# Mutations in a minibinder against bleomycin resistance protein

The target was bleomycin resistance protein.

Target sequence: MSGWPRTDSRATTAKRYMFKAAIPVLHVSNSAAAEEFYCNRLGFRQEFAYRPFGGPDPCYMGLARDEAELHVSSFSGDGVAGGVVFLLVDDVDELHEELRRKGVPIDTGPIDQDWGNREMYVKDADGNSIRFFCPIGG

Starting binder sequence: NNPKRTPEEGRELKMDRQVMAIYNPQQQFLNSLAEQIQAAADAGDDDKLELYQNQYEIVKKQKADHYKKHKKRIDKILYGN

Here is the predicted structure of the unmutated complex.
Amino acid sequence: MSGWPRTDSRATTAKRYMFKAAIPVLHVSNSAAAEEFYCNRLGFRQEFAYRPFGGPDPCYMGLARDEAELHVSSFSGDGVAGGVVFLLVDDVDELHEELRRKGVPIDTGPIDQDWGNREMYVKDADGNSIRFFCPIGG
Amino acid sequence: NNPKRTPEEGRELKMDRQVMAIYNPQQQFLNSLAEQIQAAADAGDDDKLELYQNQYEIVKKQKADHYKKHKKRIDKILYGN
């Protein structure tokens, strides 16, 4: 049975269904407040919204900025309440200046952490913590 | 910017995510409403029962409409057809 294709050749050339992304789903109590915080202040773009009953809530929204994506949900029992998301950014200090100009209260930092990151944390109205980081000395 | 993807593959994966990003919550919310309907029925709360049943029918129709619009894509993702 020597006509079998080489298994390693097929394994190396075939498209693989690897993990492609992780998308956190955060619980928010008010979609308009979430739009203000994530879109107007943090610069995310709303990519879609699902509002089944015609009002502003309940709502499920997909949000993206650059290569980062997250979802927020005001559906009862959906999403992680008080969630934590780390976001790798190019420069925490440049982002700090941007957020300061936009009136975003800074919960923590910018600060150099012992594990080698410069980090800065902000919170939305529901206590979800968005933590920006970049490597020190990058 | 995944260097292992062509631009066309990237657009297809994004469309897959967007379609399923609505389809999955619709099913989860129907499941949640079914539980709330049962709880309202058990409690004899006719106002909540009527509210949740109406919401259930609205979401059920929206799910059917979304599925009909994206049937080939959803079937491919879920069943490989």

All structures and effects on binding described here were predicted by a model, and none was measured in a laboratory.

1. Mutation p.Phe29Tyr added a hydroxyl to a ring in the binder's first helix that lay against target Phe53 and Phe75. Predicted binding was essentially unchanged, and the starting design remained the running best. The mutant could not be placed reliably on the target, so the contacts of the tyrosine were unknown.

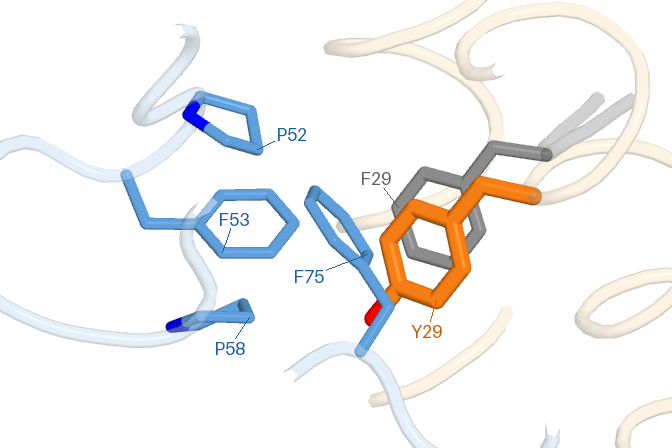
The site of p.Phe29Tyr, with the old side chain in gray, the new one in orange, and target Pro52, Phe53, Pro58 and Phe75 in blue. The close-ups each come from a single predicted structure, whose polar contacts are dashed; the discussion ignores those that don't recur across predictions.

2. Mutation p.Gln18Ala shortened a first-helix side chain that only grazed target Glu47. It was predicted neither to stabilize nor to destabilize the complex and was not kept. The mutant's position was uncertain, but the result suggested that the glutamine amide had contributed little.

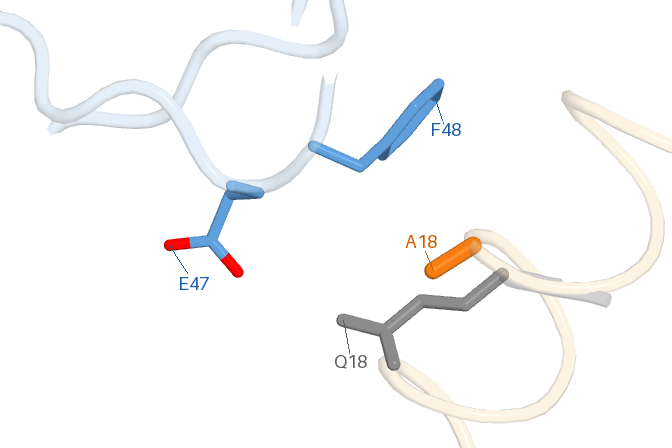
Binder mutation p.Gln18Ala beside target Glu47 and Phe48.

3. The mutant p.Asn1Lys/p.Gln55His/p.Gln62Tyr altered the binder's N-terminal loop and second helix. Asn1 had brushed target Glu67, and Gln55 had rested on target Phe53. Gln62 had lain against target Pro52, hydrogen bonding to its backbone and to target Tyr50. The combination was predicted to weaken binding and was discarded. No dependable binding geometry emerged. Loss of the Gln62 hydrogen bonds was a plausible cause, although the three effects could not be separated.

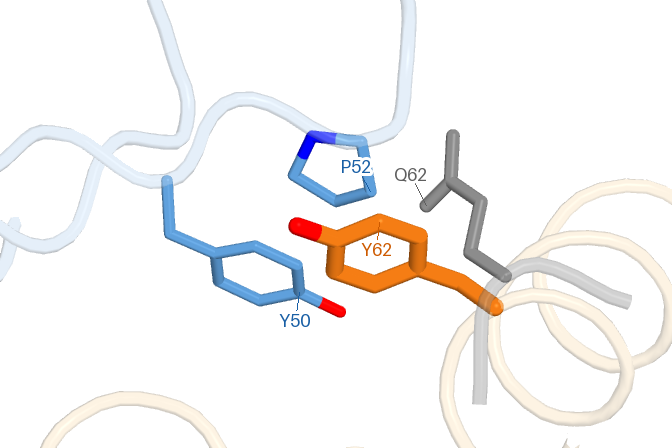
Binder mutation p.Gln62Tyr with target Tyr50 and Pro52.

4. In p.Phe29Leu, a smaller aliphatic side chain replaced the binder ring that contacted target Phe53 and Phe75. This was predicted to strengthen binding, and the mutant became the running best. Leu29 met target Pro52 and Phe75, while binder Val59 lost its contact with Pro52. Leucine preserved the hydrophobic character of the position and may have fitted these target loops more easily in this version of the binder.

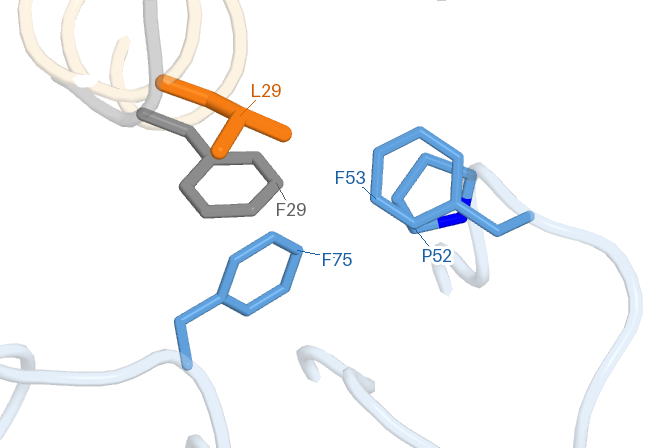
Target Pro52, Phe53 and Phe75 around binder mutation p.Phe29Leu.

5. Mutation p.Pro25Val replaced a proline within the first helix that sat against target Tyr60. It was predicted to stabilize the complex greatly and was carried forward. Val25 retained Tyr60 and also reached target Tyr50 and Phe75, and binder Lys14 gained close packing with target Glu47. The branched nonpolar side chain probably filled the space among the three aromatic rings more completely. Valine also supplied the backbone NH that proline lacks, which may have steadied the helix.

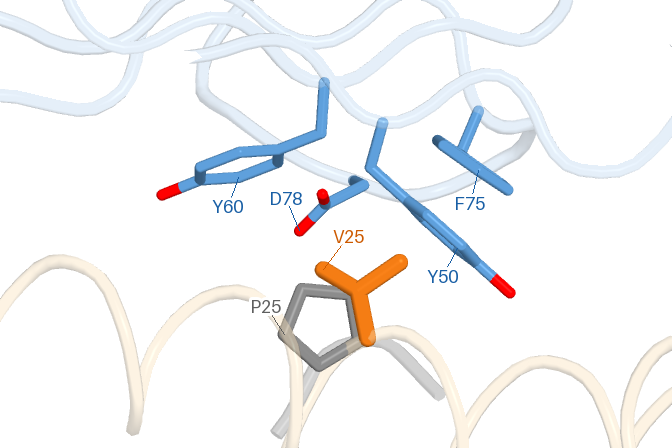
Binder mutation p.Pro25Val with target Tyr50, Tyr60, Phe75 and Asp78.

6. Mutation p.Asn1Gly removed the side chain of the binder's first residue, which had made glancing contact with target Glu67. Predicted binding stayed about level, and the running best was retained. Gly1 had no persistent partner on the target, consistent with a mobile chain end that contributed little.

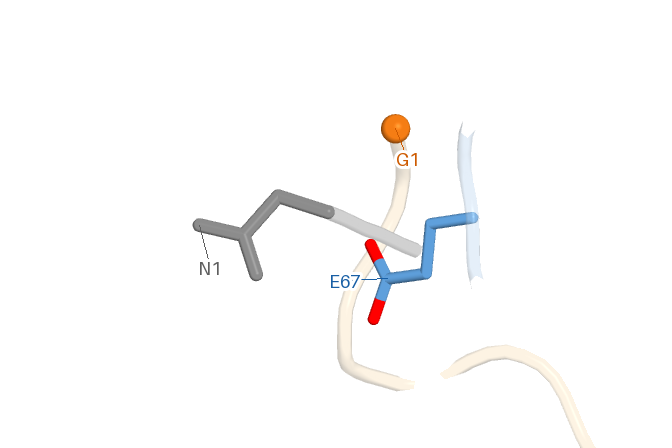
Binder mutation p.Asn1Gly and target Glu67.

7. Mutation p.Arg17Pro replaced a first-helix arginine that leaned on target Ile23 and formed a salt bridge with target Glu69. The change was predicted to destabilize the complex and was dropped. Pro17 made no lasting target contact, and the binder shifted. Packing was also lost between binder Lys14, Val25 and Leu29 and target Glu47, Phe75 and Pro52, respectively. Removing the side chain that reached Ile23, perhaps together with backbone strain from proline, appeared to disturb contacts well along the helix.

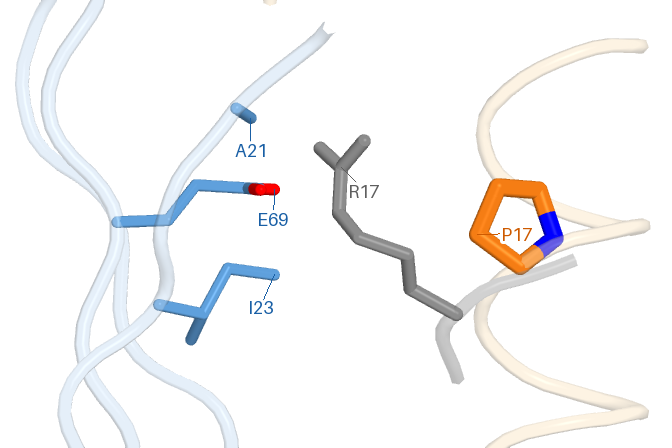
Target Ala21, Ile23 and Glu69 near binder mutation p.Arg17Pro.

8. Mutation p.Gln62Tyr was tested alone, replacing the second-helix glutamine that hydrogen bonded to target Tyr50 and the backbone of target Pro52. It was predicted to weaken binding severely, so the running best stood. The model gave no trustworthy placement for the mutant. A glutamine amide can donate and accept hydrogen bonds within a small space, and the bulky, rigid tyrosine probably could not reproduce that arrangement.

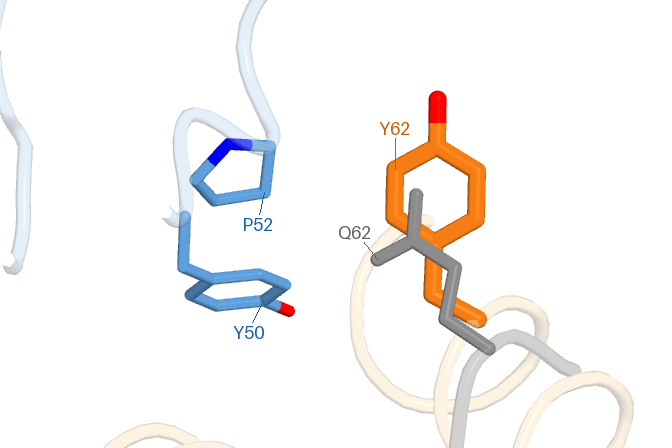
Target Tyr50 and Pro52 beside binder mutation p.Gln62Tyr.

9. With p.Asn1Leu, a hydrophobic residue replaced the terminal asparagine that skimmed target Glu67. No appreciable change in stability was predicted for the complex, and the mutation was not adopted. Leu1 found no regular contact with the target. Together with the glycine result, this suggested that side-chain identity mattered little here.

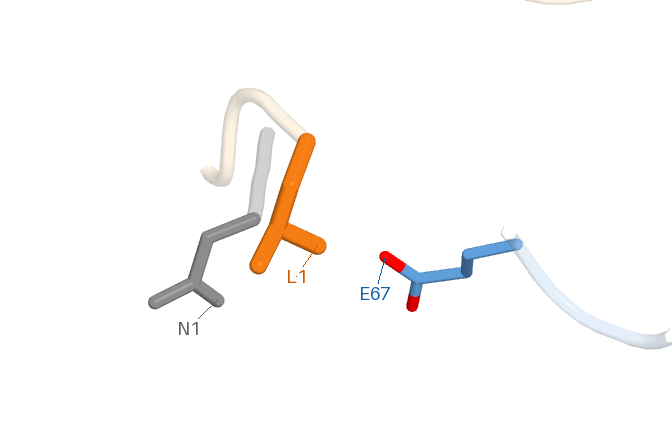
Binder mutation p.Asn1Leu and target Glu67.

10. Mutation p.Gln55Ile put a branched nonpolar residue in the second helix, where glutamine had rested against target Phe53. It was predicted to destabilize the complex markedly and was rejected. Ile55 still lay against Phe53, so the contacts did not explain the loss. Greater hydrophobicity beside an aromatic ring was evidently no guarantee of a better predicted fit.

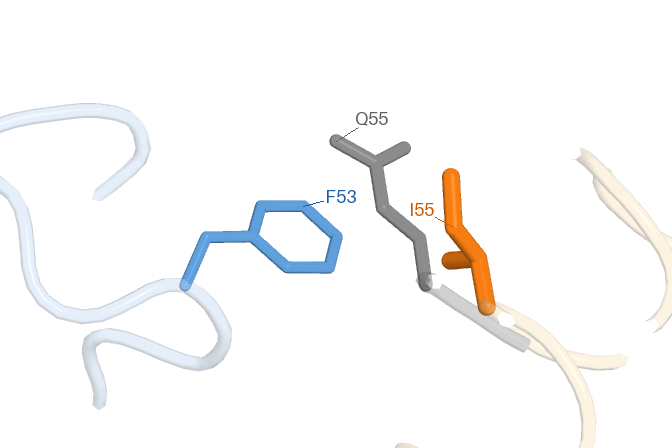
Binder mutation p.Gln55Ile next to target Phe53.

11. The mutant p.Val25Gly/p.Gln55Tyr/p.Gln62Phe changed both helices. Binder Val25 had contacted target Tyr50, Tyr60 and Phe75, binder Gln55 had touched target Phe53, and binder Gln62 had hydrogen bonded to target Tyr50 and the Pro52 backbone. Together the mutations were predicted to weaken binding greatly, and none was kept. The new contacts could not be established. Glycine offered no side chain to the aromatic cluster, and phenylalanine had no polar group to replace the amide. Either could have contributed, as could the added bulk at position 55.

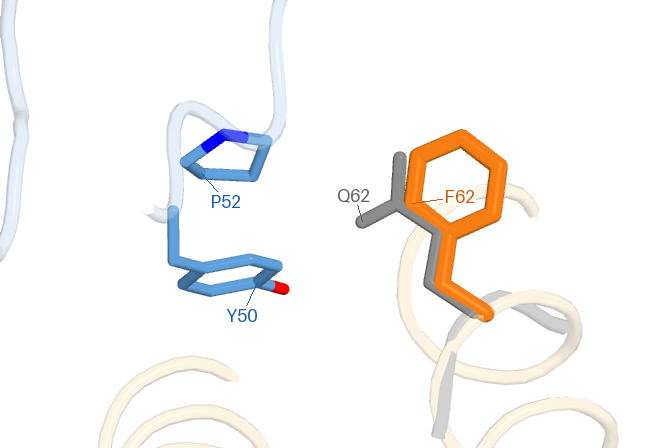
Binder mutation p.Gln62Phe, overlaid on the earlier design's pose, with target Tyr50 and Pro52.

12. The mutant p.Arg17Lys/p.Gln18Arg/p.Gln55Tyr altered two first-helix neighbours and one second-helix residue. Binder Arg17 had contacted target Ile23 and paired with target Glu69. Binder Gln18, in the running best, had hydrogen bonded to target Glu47 and touched target Phe48, while binder Gln55 had met target Phe53. The set was predicted to destabilize the complex substantially and was abandoned. Its binding geometry remained unresolved. Sensitivity at position 55 would have agreed with the isoleucine result, but the first-helix mutations could not be excluded as causes.

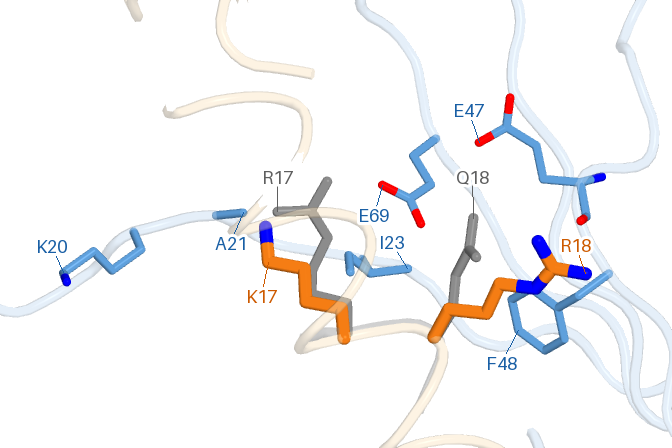
Binder mutations p.Arg17Lys/p.Gln18Arg, overlaid on the earlier design's pose, with target Lys20, Ala21, Ile23, Glu47, Phe48 and Glu69.

13. In p.Ile22Tyr/p.Gln55Trp/p.Val59Trp, three binder residues became aromatic. Ile22 in the first helix had nestled against target Phe48 and Tyr50, and Gln55 and Val59 in the second had both adjoined target Phe53. These mutations were predicted to weaken binding sharply, leaving the running best in place. The model did not settle on a reliable complex. The large rings may have crowded an already filled interface, although no single mutation could be held responsible.

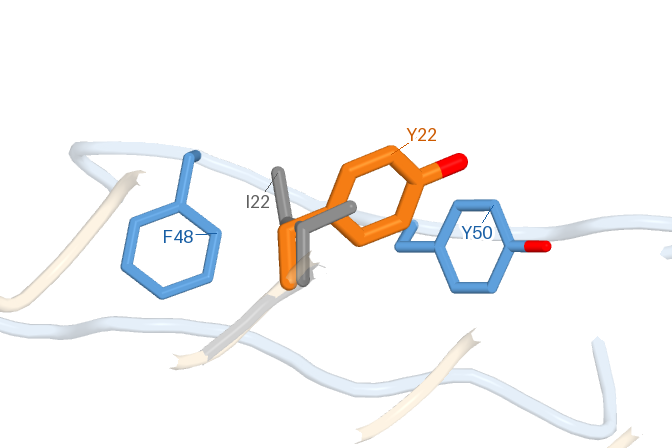
Binder mutation p.Ile22Tyr, overlaid on the earlier design's pose, with target Phe48 and Tyr50.

14. The mutant p.Arg17Ile/p.Leu29Phe/p.Leu51Lys combined two first-helix mutations with one in the second helix. Binder Arg17 had engaged target Ile23 and Glu69, binder Leu29 had by now contacted target Pro52, Phe53 and Phe75, and binder Leu51 had lacked a consistent target partner. The combination was predicted to strengthen binding and became the running best. Ile17 kept the Ile23 contact without the salt bridge, the restored Phe29 met Phe53 and Phe75, and Lys51 remained unengaged. The salt bridge thus appeared dispensable in this setting. Aliphatic packing at 17, aromatic packing at 29 or a more polar surface at 51 might each have helped, but their contributions were not isolated.

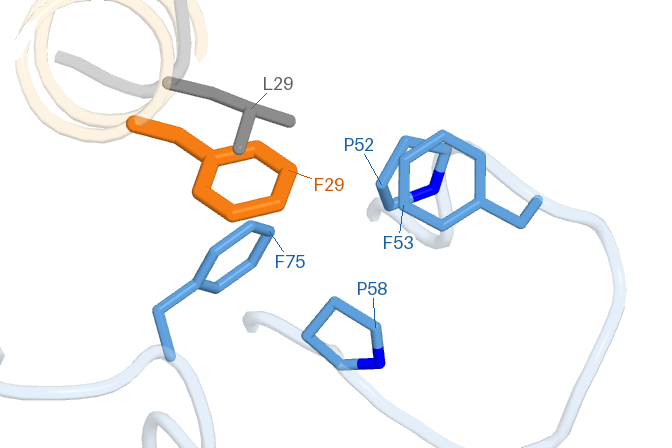
Target Pro52, Phe53, Pro58 and Phe75 around binder mutation p.Leu29Phe.

15. Mutation p.Lys4His changed a residue in the binder's N-terminal loop that lightly touched target Lys15. It left predicted binding much as before and was not carried forward. His4 made similarly marginal contact with target Tyr17, suggesting that this position was too peripheral to matter much.

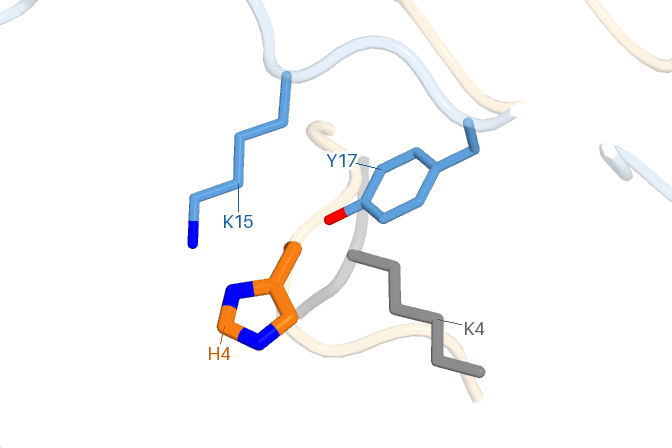
Binder mutation p.Lys4His with target Lys15 and Tyr17.

16. Mutation p.Gln18Pro introduced proline into the first helix at a residue that lay against target Phe48. The complex was predicted to be about equally stable, and the running best was unchanged. Pro18 maintained the Phe48 contact, and binder Gln26 gained a hydrogen bond to target Tyr50. Unlike proline at position 17, this one still reached its target partner, which may explain why it was tolerated despite proline's usual cost in a helix.

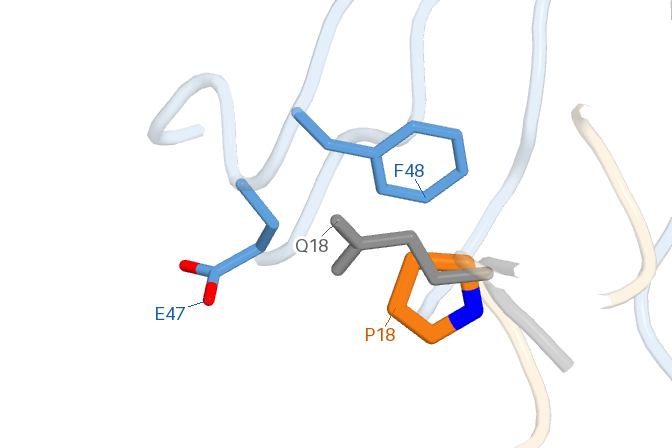
Binder mutation p.Gln18Pro beside target Glu47 and Phe48.

17. Mutation p.Gln62Leu substituted a nonpolar side chain of similar size for the glutamine that rested on target Pro52 and hydrogen bonded to its backbone and to target Tyr50. It was predicted to weaken binding and was not retained. Leu62 still touched Pro52 but formed neither hydrogen bond, and a new bond from binder Gln26 to Tyr50 apparently did not compensate. With the tyrosine result, this implied that the amide mattered beyond simply filling space.

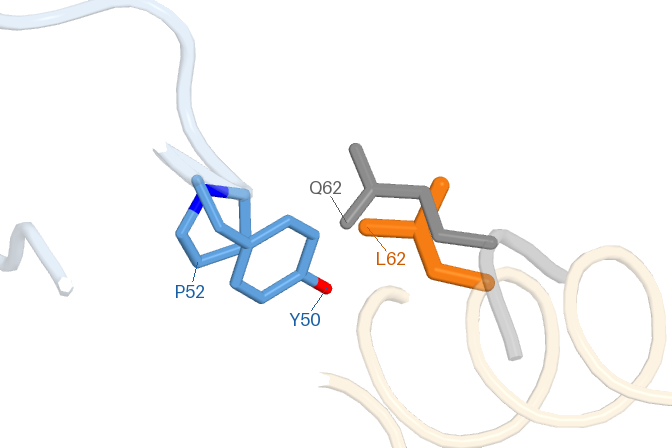
Binder mutation p.Gln62Leu with target Tyr50 and Pro52.

The best design overall was mutant 14, which had a confidently modelled interface and was predicted to bind far more strongly than the starting design. Because position 29 had returned to phenylalanine, its net mutations were p.Arg17Ile/p.Pro25Val/p.Leu51Lys.

Final binder sequence: NNPKRTPEEGRELKMDIQVMAIYNVQQQFLNSLAEQIQAAADAGDDDKLEKYQNQYEIVKKQKADHYKKHKKRIDKILYGN

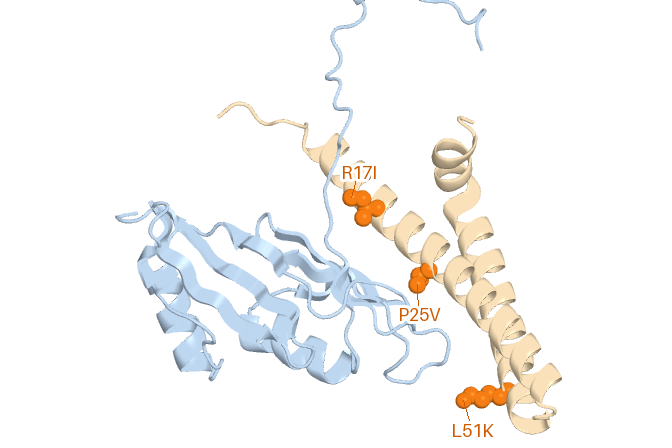
The whole final complex, with the target in pale blue, the binder in pale orange, and side chains that differ from the start as orange spheres.

The predictions favored a binder that covered the target's aromatic surface with well-fitted nonpolar side chains. Valine at binder position 25, among target Tyr50, Tyr60 and Phe75, gave the clearest gain. Nearby, binder Ala21 met target Tyr60, and binder Ile22 met target Phe48 and Tyr50. Position 29 accommodated leucine or phenylalanine against target Phe53 and Phe75. Position 17 appeared to need a side chain that reached target Ile23, but did not require a charge.

In the second helix, the predictions favored glutamine at 62, for hydrogen bonds to target Tyr50 and the Pro52 backbone, and glutamine at 55, which joined binder Ile58 and Val59 around target Phe53. Further polar contacts, not tested by mutation, linked binder Arg5, Lys14 and Gln28 to the target's Lys20 backbone, Glu47 and Asp78, respectively. Single mutations at binder positions 1, 4 and 18 made little difference. The predictions argued against proline at 17, isoleucine at 55, leucine or tyrosine in place of the amide at 62, and combinations that placed large rings at 55 and other interface positions.